Engineer: Which surface of the target, the signal recognition particle 19 kDa protein from Thermoprotei, does this minibinder cover?

Target: MAKRIIVWPEYFDSTLPRRYGRRVPKELAIPLPSAEDIVSACTSLGLTCEEVKDKKYPRTWYRSRGCIVIEVEEDNAKKSDIVKAIARELSSRKSKDLLI

Starting binder: HSKEELLRINREKMRIYDRIIDRLMGVHRILEARLDELEADGEPSSKNQEMIRILKMKMNGYAGMMDFNFAMYAEAEGRVDELKAQ

Here is the predicted structure of the unmutated complex.
């Protein structure tokens, strides 16, 4: 049975302090990620995901434009591992833009 | 400055930006509540439409100020992380 986890663009936002929602080190974060960025990263990782536009992250409600629901095998992954994988995918795109 | 002095400075910056953010969030929530009241019951009058425009303009200004202070806090936080890693 698959389970659903919720991830927020705020988890990956280098312009946010950890106190206000960032869940990855600044080195793995990008500035102002969009829900579309997260969906694209999920697709590249082979994850099934869905954007939910009407939800707002509580600490940044004024700029929040939704979250992403990800379906995962309950036995195979912790939310923290999935969040880190997404962060690495997002930041690797930025790092490739800066190479050479 | 010594490592300990730089840590103290950046931690103090974090406290200052946090307090500013808290105040800005409070004002933004008040403006949002007022906007919700004006938009609650269908088609607003022309006077209420102008007030809605003004409130939205003010809310955008406060949002920009919050964004700036979040970024400044995150920068100071990042500096603390770097100093701890040295």
């Amino acid at each position: 049975m698959a389970k659903r986890i919720i991830v927020w663009p705020e988890y990956f936002d280098s312009t946010l302090p950890r106190r206000y929602g960032r869940r990855v080190p600044k080195e793995l974060a990008i500035p102002l990620p969009s829900a579309e960025d997260i969906v694209s990263a999920c697709t590249s990782l082979g994850l099934t995901c869905e954007e939910v536009k009407d939800k707002k992250y509580p600490r940044t409600w004024y700029r929040s434009r939704g979250c992403i629901v990800i379906e995962v095998e309950e036995d195979n992954a912790k939310k923290s591992d999935i969040v880190k994988a997404i962060a690495r995918e997002l930041s690797s795109r930025k790092s490739k833009d800066l190479l050479i | 400055h010594s490592k300990e002095e730089l840590l103290r400075i950046n931690r103090e910056k974090m406290r200052i930006y946090d307090r500013i953010i808290d105040r800005l969030m409070g004002v933004h929530r008040i403006l949002e509540a007022r906007l919700d009241e004006l938009e609650a019951d269908g088609e607003p009058s022309s006077k209420n439409q102008e007030m809605i425009r003004i409130l939205k303009m003010k809310m955008n200004g406060y949002a920009g100020m919050m964004d700036f202070n979040f970024a400044m806090y995150a920068e100071a936080e990042g500096r603390v992380d770097e100093l701890k890693a040295q």

Analyst: Mostly two loop stretches. One runs from target Thr15 to Arg22 and includes Leu16, Pro17, Arg18, Arg19 and Tyr20. The other carries Thr60, Trp61, Tyr62 and Arg63. Together they offer hydrophobic and aromatic side chains bordered by positive charge, and the binder lays two helices across them. All structures and binding changes here are computed predictions, not laboratory measurements.

Engineer: What happens with Phe70→Gly, in the binder's second helix?

Analyst: The mutant is expected to be a much weaker binder. Phe70 lies against target Leu16, Pro17, Tyr20, Thr60 and Tyr62, spanning both loops. With glycine, no reliable complex emerges, probably because a central space is left empty and the helix becomes floppier. The starting sequence remains the working design.

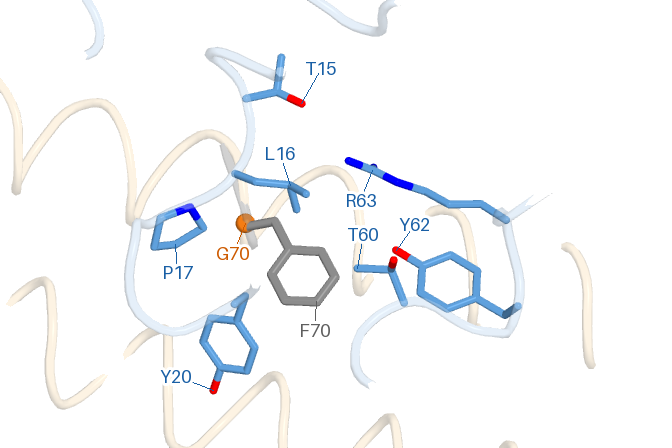
Phe70→Gly overlaid on the earlier pose near Leu16, Tyr20 and Tyr62, with the old side chain gray, the new residue orange and the target blue. Each close-up shows one of several predicted models, with close polar atoms joined by dashes; the text follows the consensus of the predictions, so the two can differ.

Engineer: And Glu32→Val, in the first helix?

Analyst: The predicted effect is negative. Glu32 hydrogen-bonds to target Trp61, which valine's short, nonpolar side chain cannot do. The mutant's placement becomes uncertain, plausibly for want of that bond, and glutamate stays.

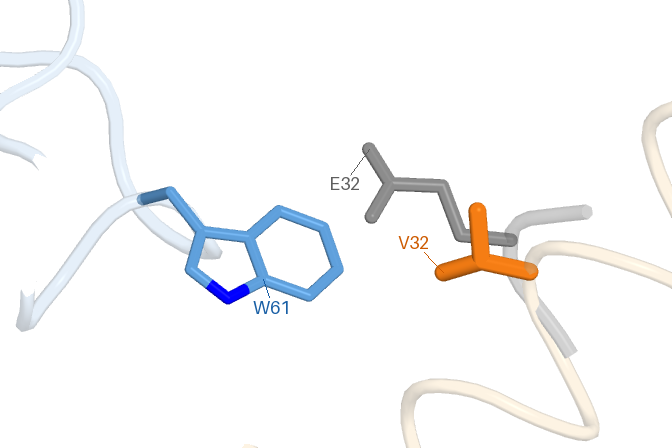
Glu32→Val beside target Trp61.

Engineer: How about His28→Tyr/Asn60→Glu, one mutation in each helix?

Analyst: The modelled interface improves, and this becomes the working design. His28 rests against target Trp61 alone, while the larger tyrosine also reaches Tyr62. Binder position 60 makes no lasting target contact with either residue. The wider aromatic packing is a likely explanation, though the two mutations cannot be judged separately.

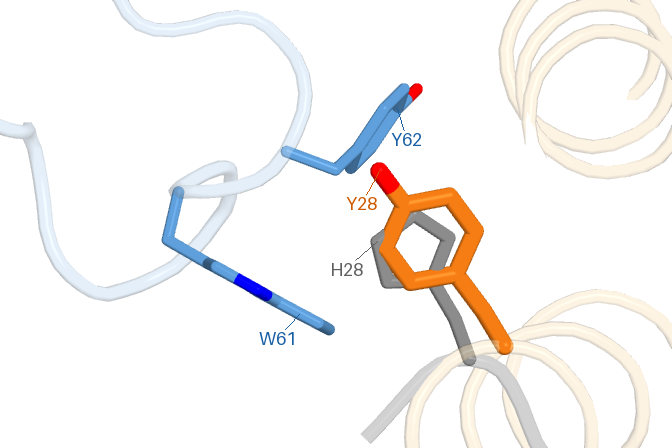
His28→Tyr with target Trp61 and Tyr62.

Engineer: What does Ala63→Leu do in the second helix?

Analyst: It gives a far poorer predicted binder and is dropped. The binder's Ala63 sits against target Tyr62, and with leucine there is no convincing bound arrangement. The ring probably comes so close to the helix that a larger side chain has no room.

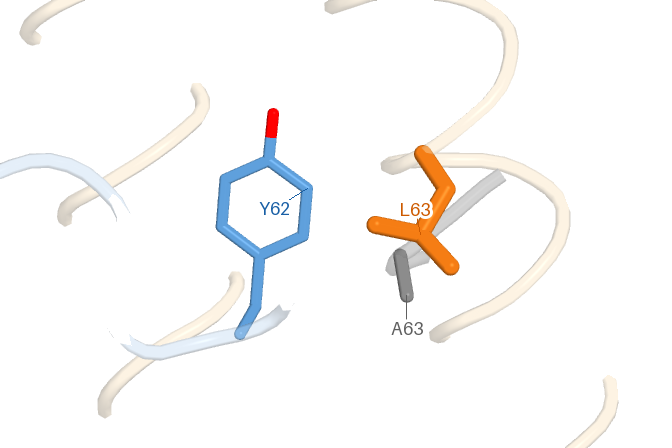
Ala63→Leu beside target Tyr62.

Engineer: And Gly78→Asp, farther along that helix?

Analyst: It is expected to reduce affinity sharply, so glycine stays. Gly78 only grazes Lys26, on a target helix, whereas aspartate packs against it and forms a salt bridge. But binder Ala71 loses its backbone hydrogen bond to target Thr15, Ala74 leaves Leu16, and Asp67 stops packing against Arg63. The new pair seems to come at the cost of the helix's fit along the loop.

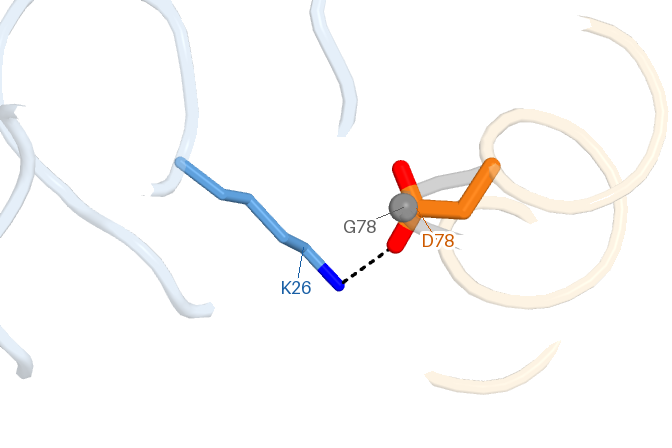
Gly78→Asp beside target Lys26.

Engineer: What about Asp67→Glu, also in the second helix?

Analyst: The modelled interface deteriorates badly, and aspartate is retained. Asp67 hydrogen-bonds to target Tyr62, forms a salt bridge with Arg63 and packs against both. Glutamate merely brushes Arg63, and the binder's Ala71 and Ala74 again lose their contacts with Thr15 and Leu16. The charge is unchanged, so the extra carbon presumably misplaces the carboxylate.

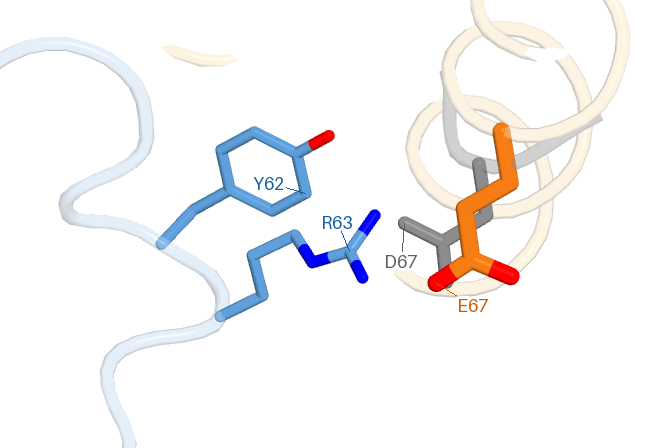
Asp67→Glu with target Tyr62 and Arg63.

Engineer: How does Glu77→Tyr fare, late in the second helix?

Analyst: The predicted effect is strongly negative. Glu77 forms salt bridges with target Arg18 and Arg22, hydrogen-bonds to the Arg18 backbone, and lies against Pro17 and Arg18. Tyrosine yields no dependable pose, probably because a neutral ring cannot replace a carboxylate between two arginines. It is not kept.

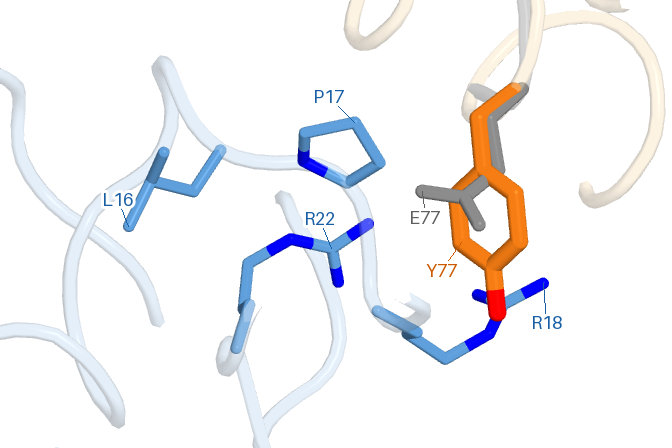
Glu77→Tyr overlaid on the earlier pose near target Pro17, Arg18 and Arg22.

Engineer: And the pair Glu32→Val/Ala63→Tyr?

Analyst: This mutant is expected to be a much weaker binder and is set aside. It has no well-defined place on the target. Valine removes the hydrogen bond to target Trp61, already unfavorable alone, while tyrosine puts a large ring where alanine meets target Tyr62. Crowding would fit the leucine result, but tyrosine's own share is unknown.

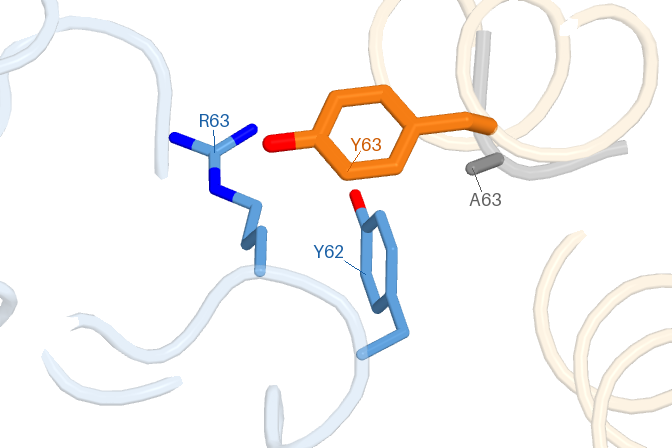
Ala63→Tyr near target Tyr62 and Arg63.

Engineer: What about Phe70→Gln/Glu77→Lys?

Analyst: The modelled interface deteriorates severely, so neither is kept. No credible complex is predicted. Glutamine brings a polar amide into the largely hydrophobic site between the target loops, and lysine puts positive charge where glutamate pairs with target Arg18 and Arg22. Either could be responsible.

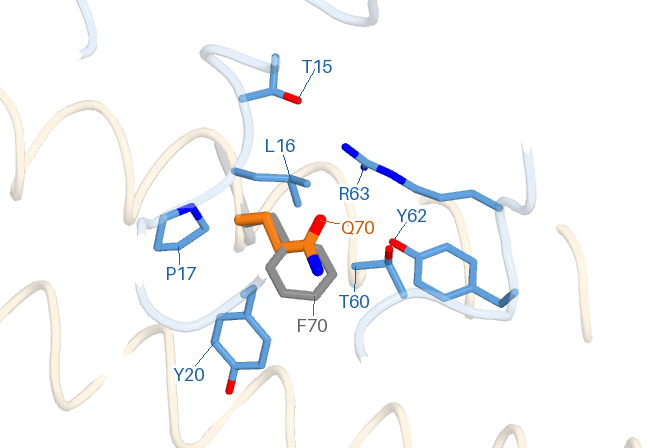
Phe70→Gln overlaid on the earlier pose near target Leu16, Pro17, Tyr20 and Tyr62.

Engineer: And Phe70→Met alone?

Analyst: It is expected to enhance affinity and joins the working design. Methionine keeps the contacts with target Leu16, Tyr20, Thr60 and Tyr62, though not Pro17, and binder Met25 now reaches Tyr20. The site apparently needs hydrophobic bulk but not a ring, and a flexible chain may let the neighbors settle closer.

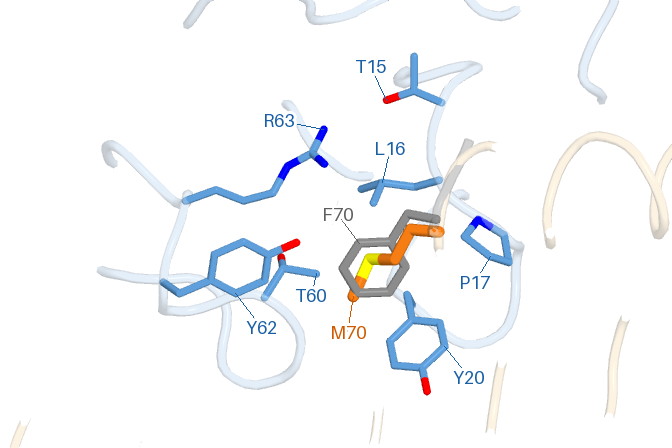
Phe70→Met among target Leu16, Pro17, Tyr20, Thr60 and Tyr62.

Engineer: What does Glu77→Phe give?

Analyst: A far poorer predicted binder, so glutamate stays. As with tyrosine, the binder cannot be placed with confidence. Phenylalanine's side chain offers neither salt bridges to target Arg18 and Arg22 nor a hydrogen bond to the backbone, which again suggests that the acidic group matters.

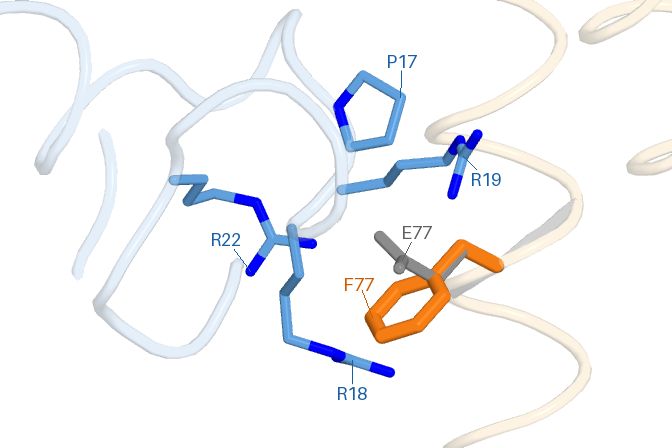
Glu77→Phe overlaid on the earlier pose near target Pro17, Arg18 and Arg22.

Engineer: How about Arg34→Met, in the first helix?

Analyst: The predicted effect is positive, and Met34 is carried forward. Neither residue has a persistent target contact. Elsewhere, binder Glu60 gains a salt bridge to target Arg63, while Asp67 stops packing against that arginine. Any benefit seems indirect, and the contacts do not show how it arises.

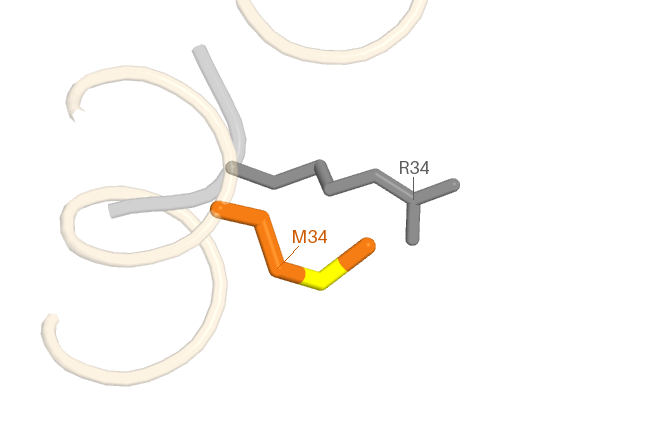
Arg34→Met, with no target residue close enough to be drawn.

Engineer: And Ile21→Leu, earlier in that helix?

Analyst: The mutant is expected to be a weaker binder and is passed over. Both isomers lie against target Tyr20. With leucine, binder Asp67 gains packing against Tyr62, but Glu60 loses its salt bridge to Arg63. Different branching may shift the binder a little, although the local contact does not explain the decline.

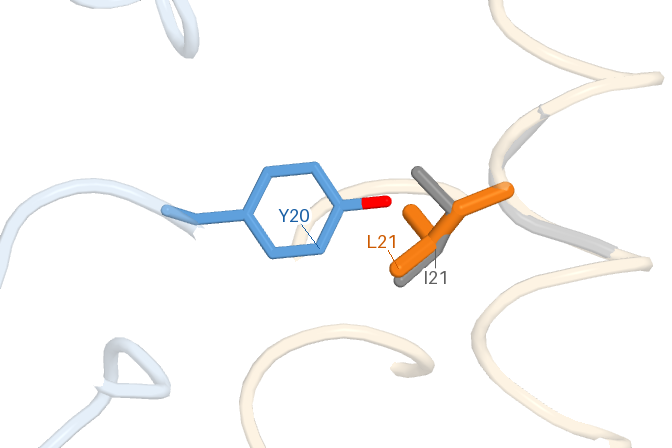
Ile21→Leu beside target Tyr20.

Engineer: What happens with Arg29→Ala, in the same helix?

Analyst: The modelled interface deteriorates, and arginine is retained. Arg29 lies against target Trp61, whereas alanine scarcely reaches it. A long chain ending in a flat, positive group suits an indole ring, so losing that cover is the likely cost.

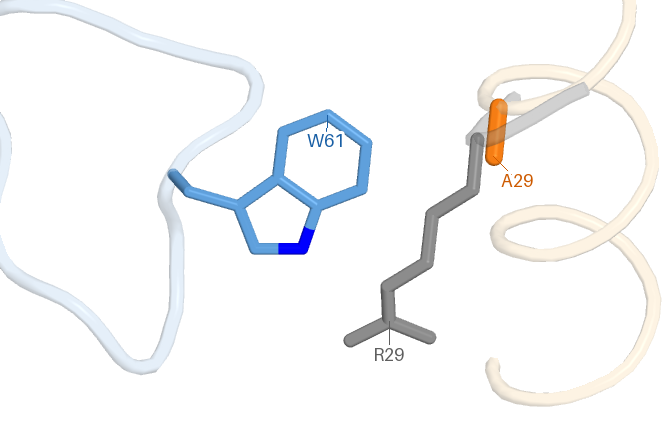
Arg29→Ala beside target Trp61.

Engineer: And Tyr28→Phe, next door?

Analyst: The predicted effect is about neutral, and the working design keeps tyrosine. Both rings pack against target Trp61 and Tyr62. That suggests the ring does the work and the hydroxyl adds little.

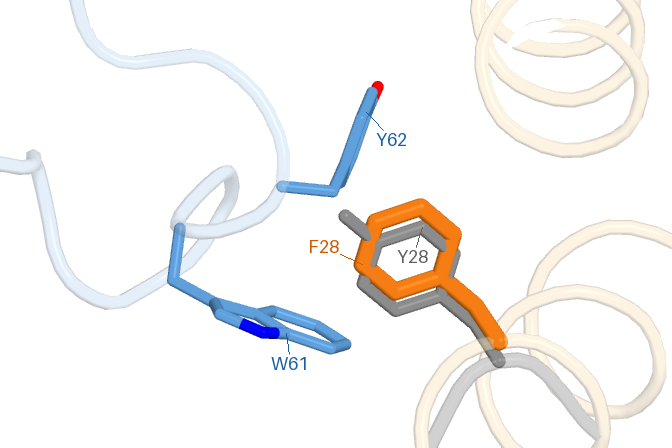
Tyr28→Phe with target Trp61 and Tyr62.

Engineer: What about Asp18→Ser/Ala63→Glu/Glu75→Lys/Asp81→Asn, across both helices?

Analyst: Together they are expected to reduce affinity greatly, and none is kept. The pose becomes unreliable. Binder Asp18 normally makes a salt bridge to target Arg19 and a hydrogen bond to Tyr20, and Asp81 pairs with target Arg18. Both charges disappear, a larger residue meets target Tyr62, and a lysine arrives near target Lys26. The blame cannot be divided.

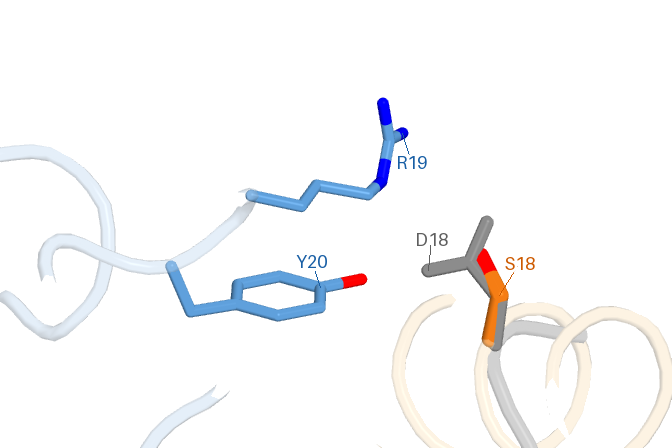
Asp18→Ser overlaid on the earlier pose near target Arg19 and Tyr20.

Engineer: And Ile21→Asn/Arg29→Ile/Glu75→Lys/Glu77→Leu?

Analyst: This is a much poorer predicted binder, leaving the working design unchanged. No trustworthy complex appears. The mutations alter the residues covering target Tyr20 and Trp61, add positive charge near Lys26, and remove the acid between Arg18 and Arg22. Given the single mutants, losing Glu77 could be enough, but it is not isolated here.

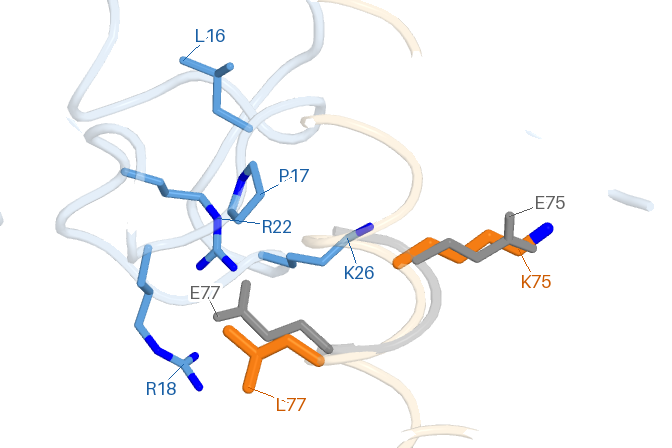
Glu77→Leu and Glu75→Lys overlaid on the earlier pose near target Arg18, Arg22 and Lys26.

Engineer: What does Asp18→Ala do by itself?

Analyst: The predicted effect is negative, so it is dropped. Aspartate packs and forms a salt bridge with target Arg19, and hydrogen-bonds to Tyr20. Alanine only skims the two, suggesting that this position needs a polar group long enough to engage them.

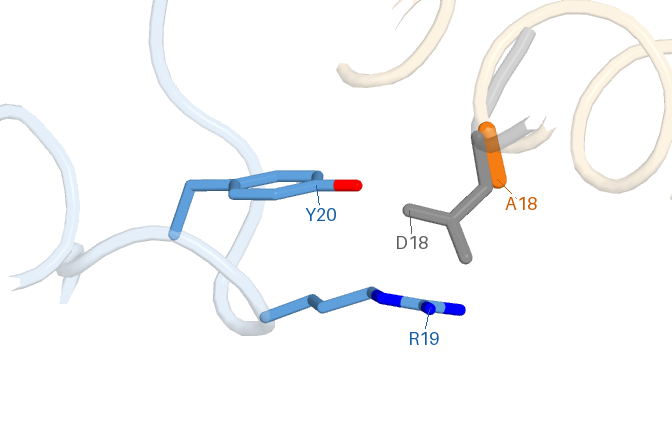
Asp18→Ala beside target Arg19 and Tyr20.

Engineer: And Asp18→Asn/Ala33→Phe/Met51→Glu/Tyr73→Met?

Analyst: The mutant is expected to be a stronger binder and becomes the working design. Asn18 gives up the salt bridge but hydrogen-bonds to and packs against both target Arg19 and Tyr20. Met73 keeps the tyrosine's contacts with Pro17 and Arg19 and adds Tyr20, while binder Met70 loses a Pro17 contact it had regained. Positions 33 and 51 make no lasting target contact before or after. Fuller enclosure of Tyr20 may explain the gain, but no single mutation can be credited.

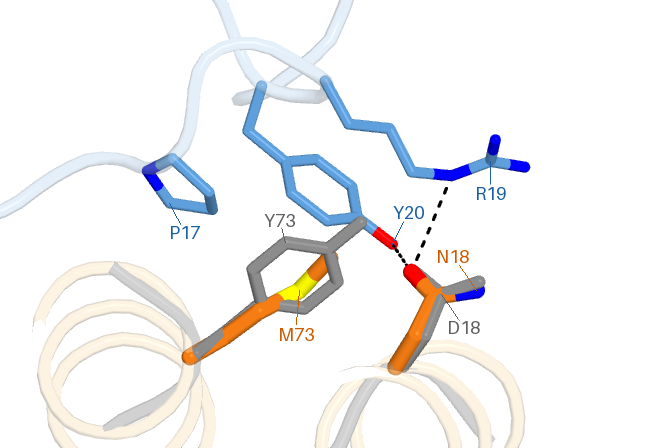
Tyr73→Met and Asp18→Asn with target Pro17, Arg19 and Tyr20.

Engineer: Which design comes out best overall?

Analyst: That last mutant, a far better predicted binder than the start, with a confidently modelled interface. It carries Asp18→Asn/His28→Tyr/Ala33→Phe/Arg34→Met/Met51→Glu/Asn60→Glu/Phe70→Met/Tyr73→Met.

Its sequence: HSKEELLRINREKMRIYNRIIDRLMGVYRILEFMLDELEADGEPSSKNQEEIRILKMKMEGYAGMMDFNMAMMAEAEGRVDELKAQ

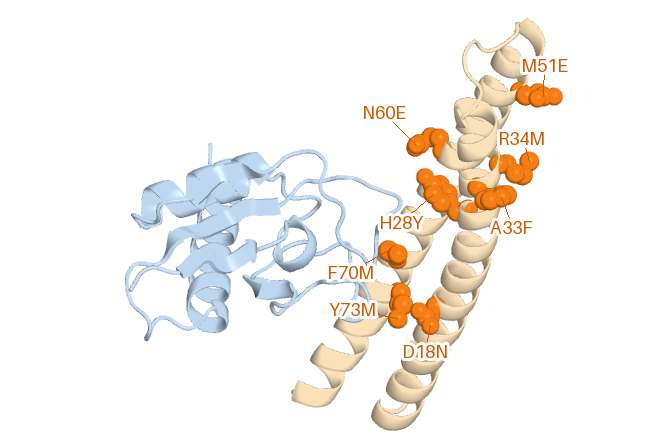
The whole final complex, with the target pale blue, the binder pale orange and the side chains that differ from the start as orange spheres.

Engineer: So what does this target want from a binder?

Analyst: The predictions favor a hydrophobic center with closely fitted polar groups around it. Binder position 70 needs a substantial nonpolar side chain between the loops, with methionine ahead of phenylalanine. Ile21, Met25 and Met73 gather around target Tyr20. Target Trp61 is best served by an aromatic ring at 28, which also reaches Tyr62, a long arginine at 29 and a hydrogen bond from Glu32.

At the edges, they favor Glu77 between target Arg18 and Arg22, and the short Asp67 against Tyr62 and Arg63. Binder Asp81 and Glu60 add salt bridges to those arginine-bearing loops. Position 18 appears to need hydrogen bonding to the Arg19 and Tyr20 region, though not necessarily a charge.

They weigh against emptying position 70, enlarging Ala63, lengthening Asp67 or replacing the acid at 77. They also disfavor reaching for target Lys26 with aspartate at 78, where one new salt bridge comes with the loss of close contacts at Thr15 and Leu16.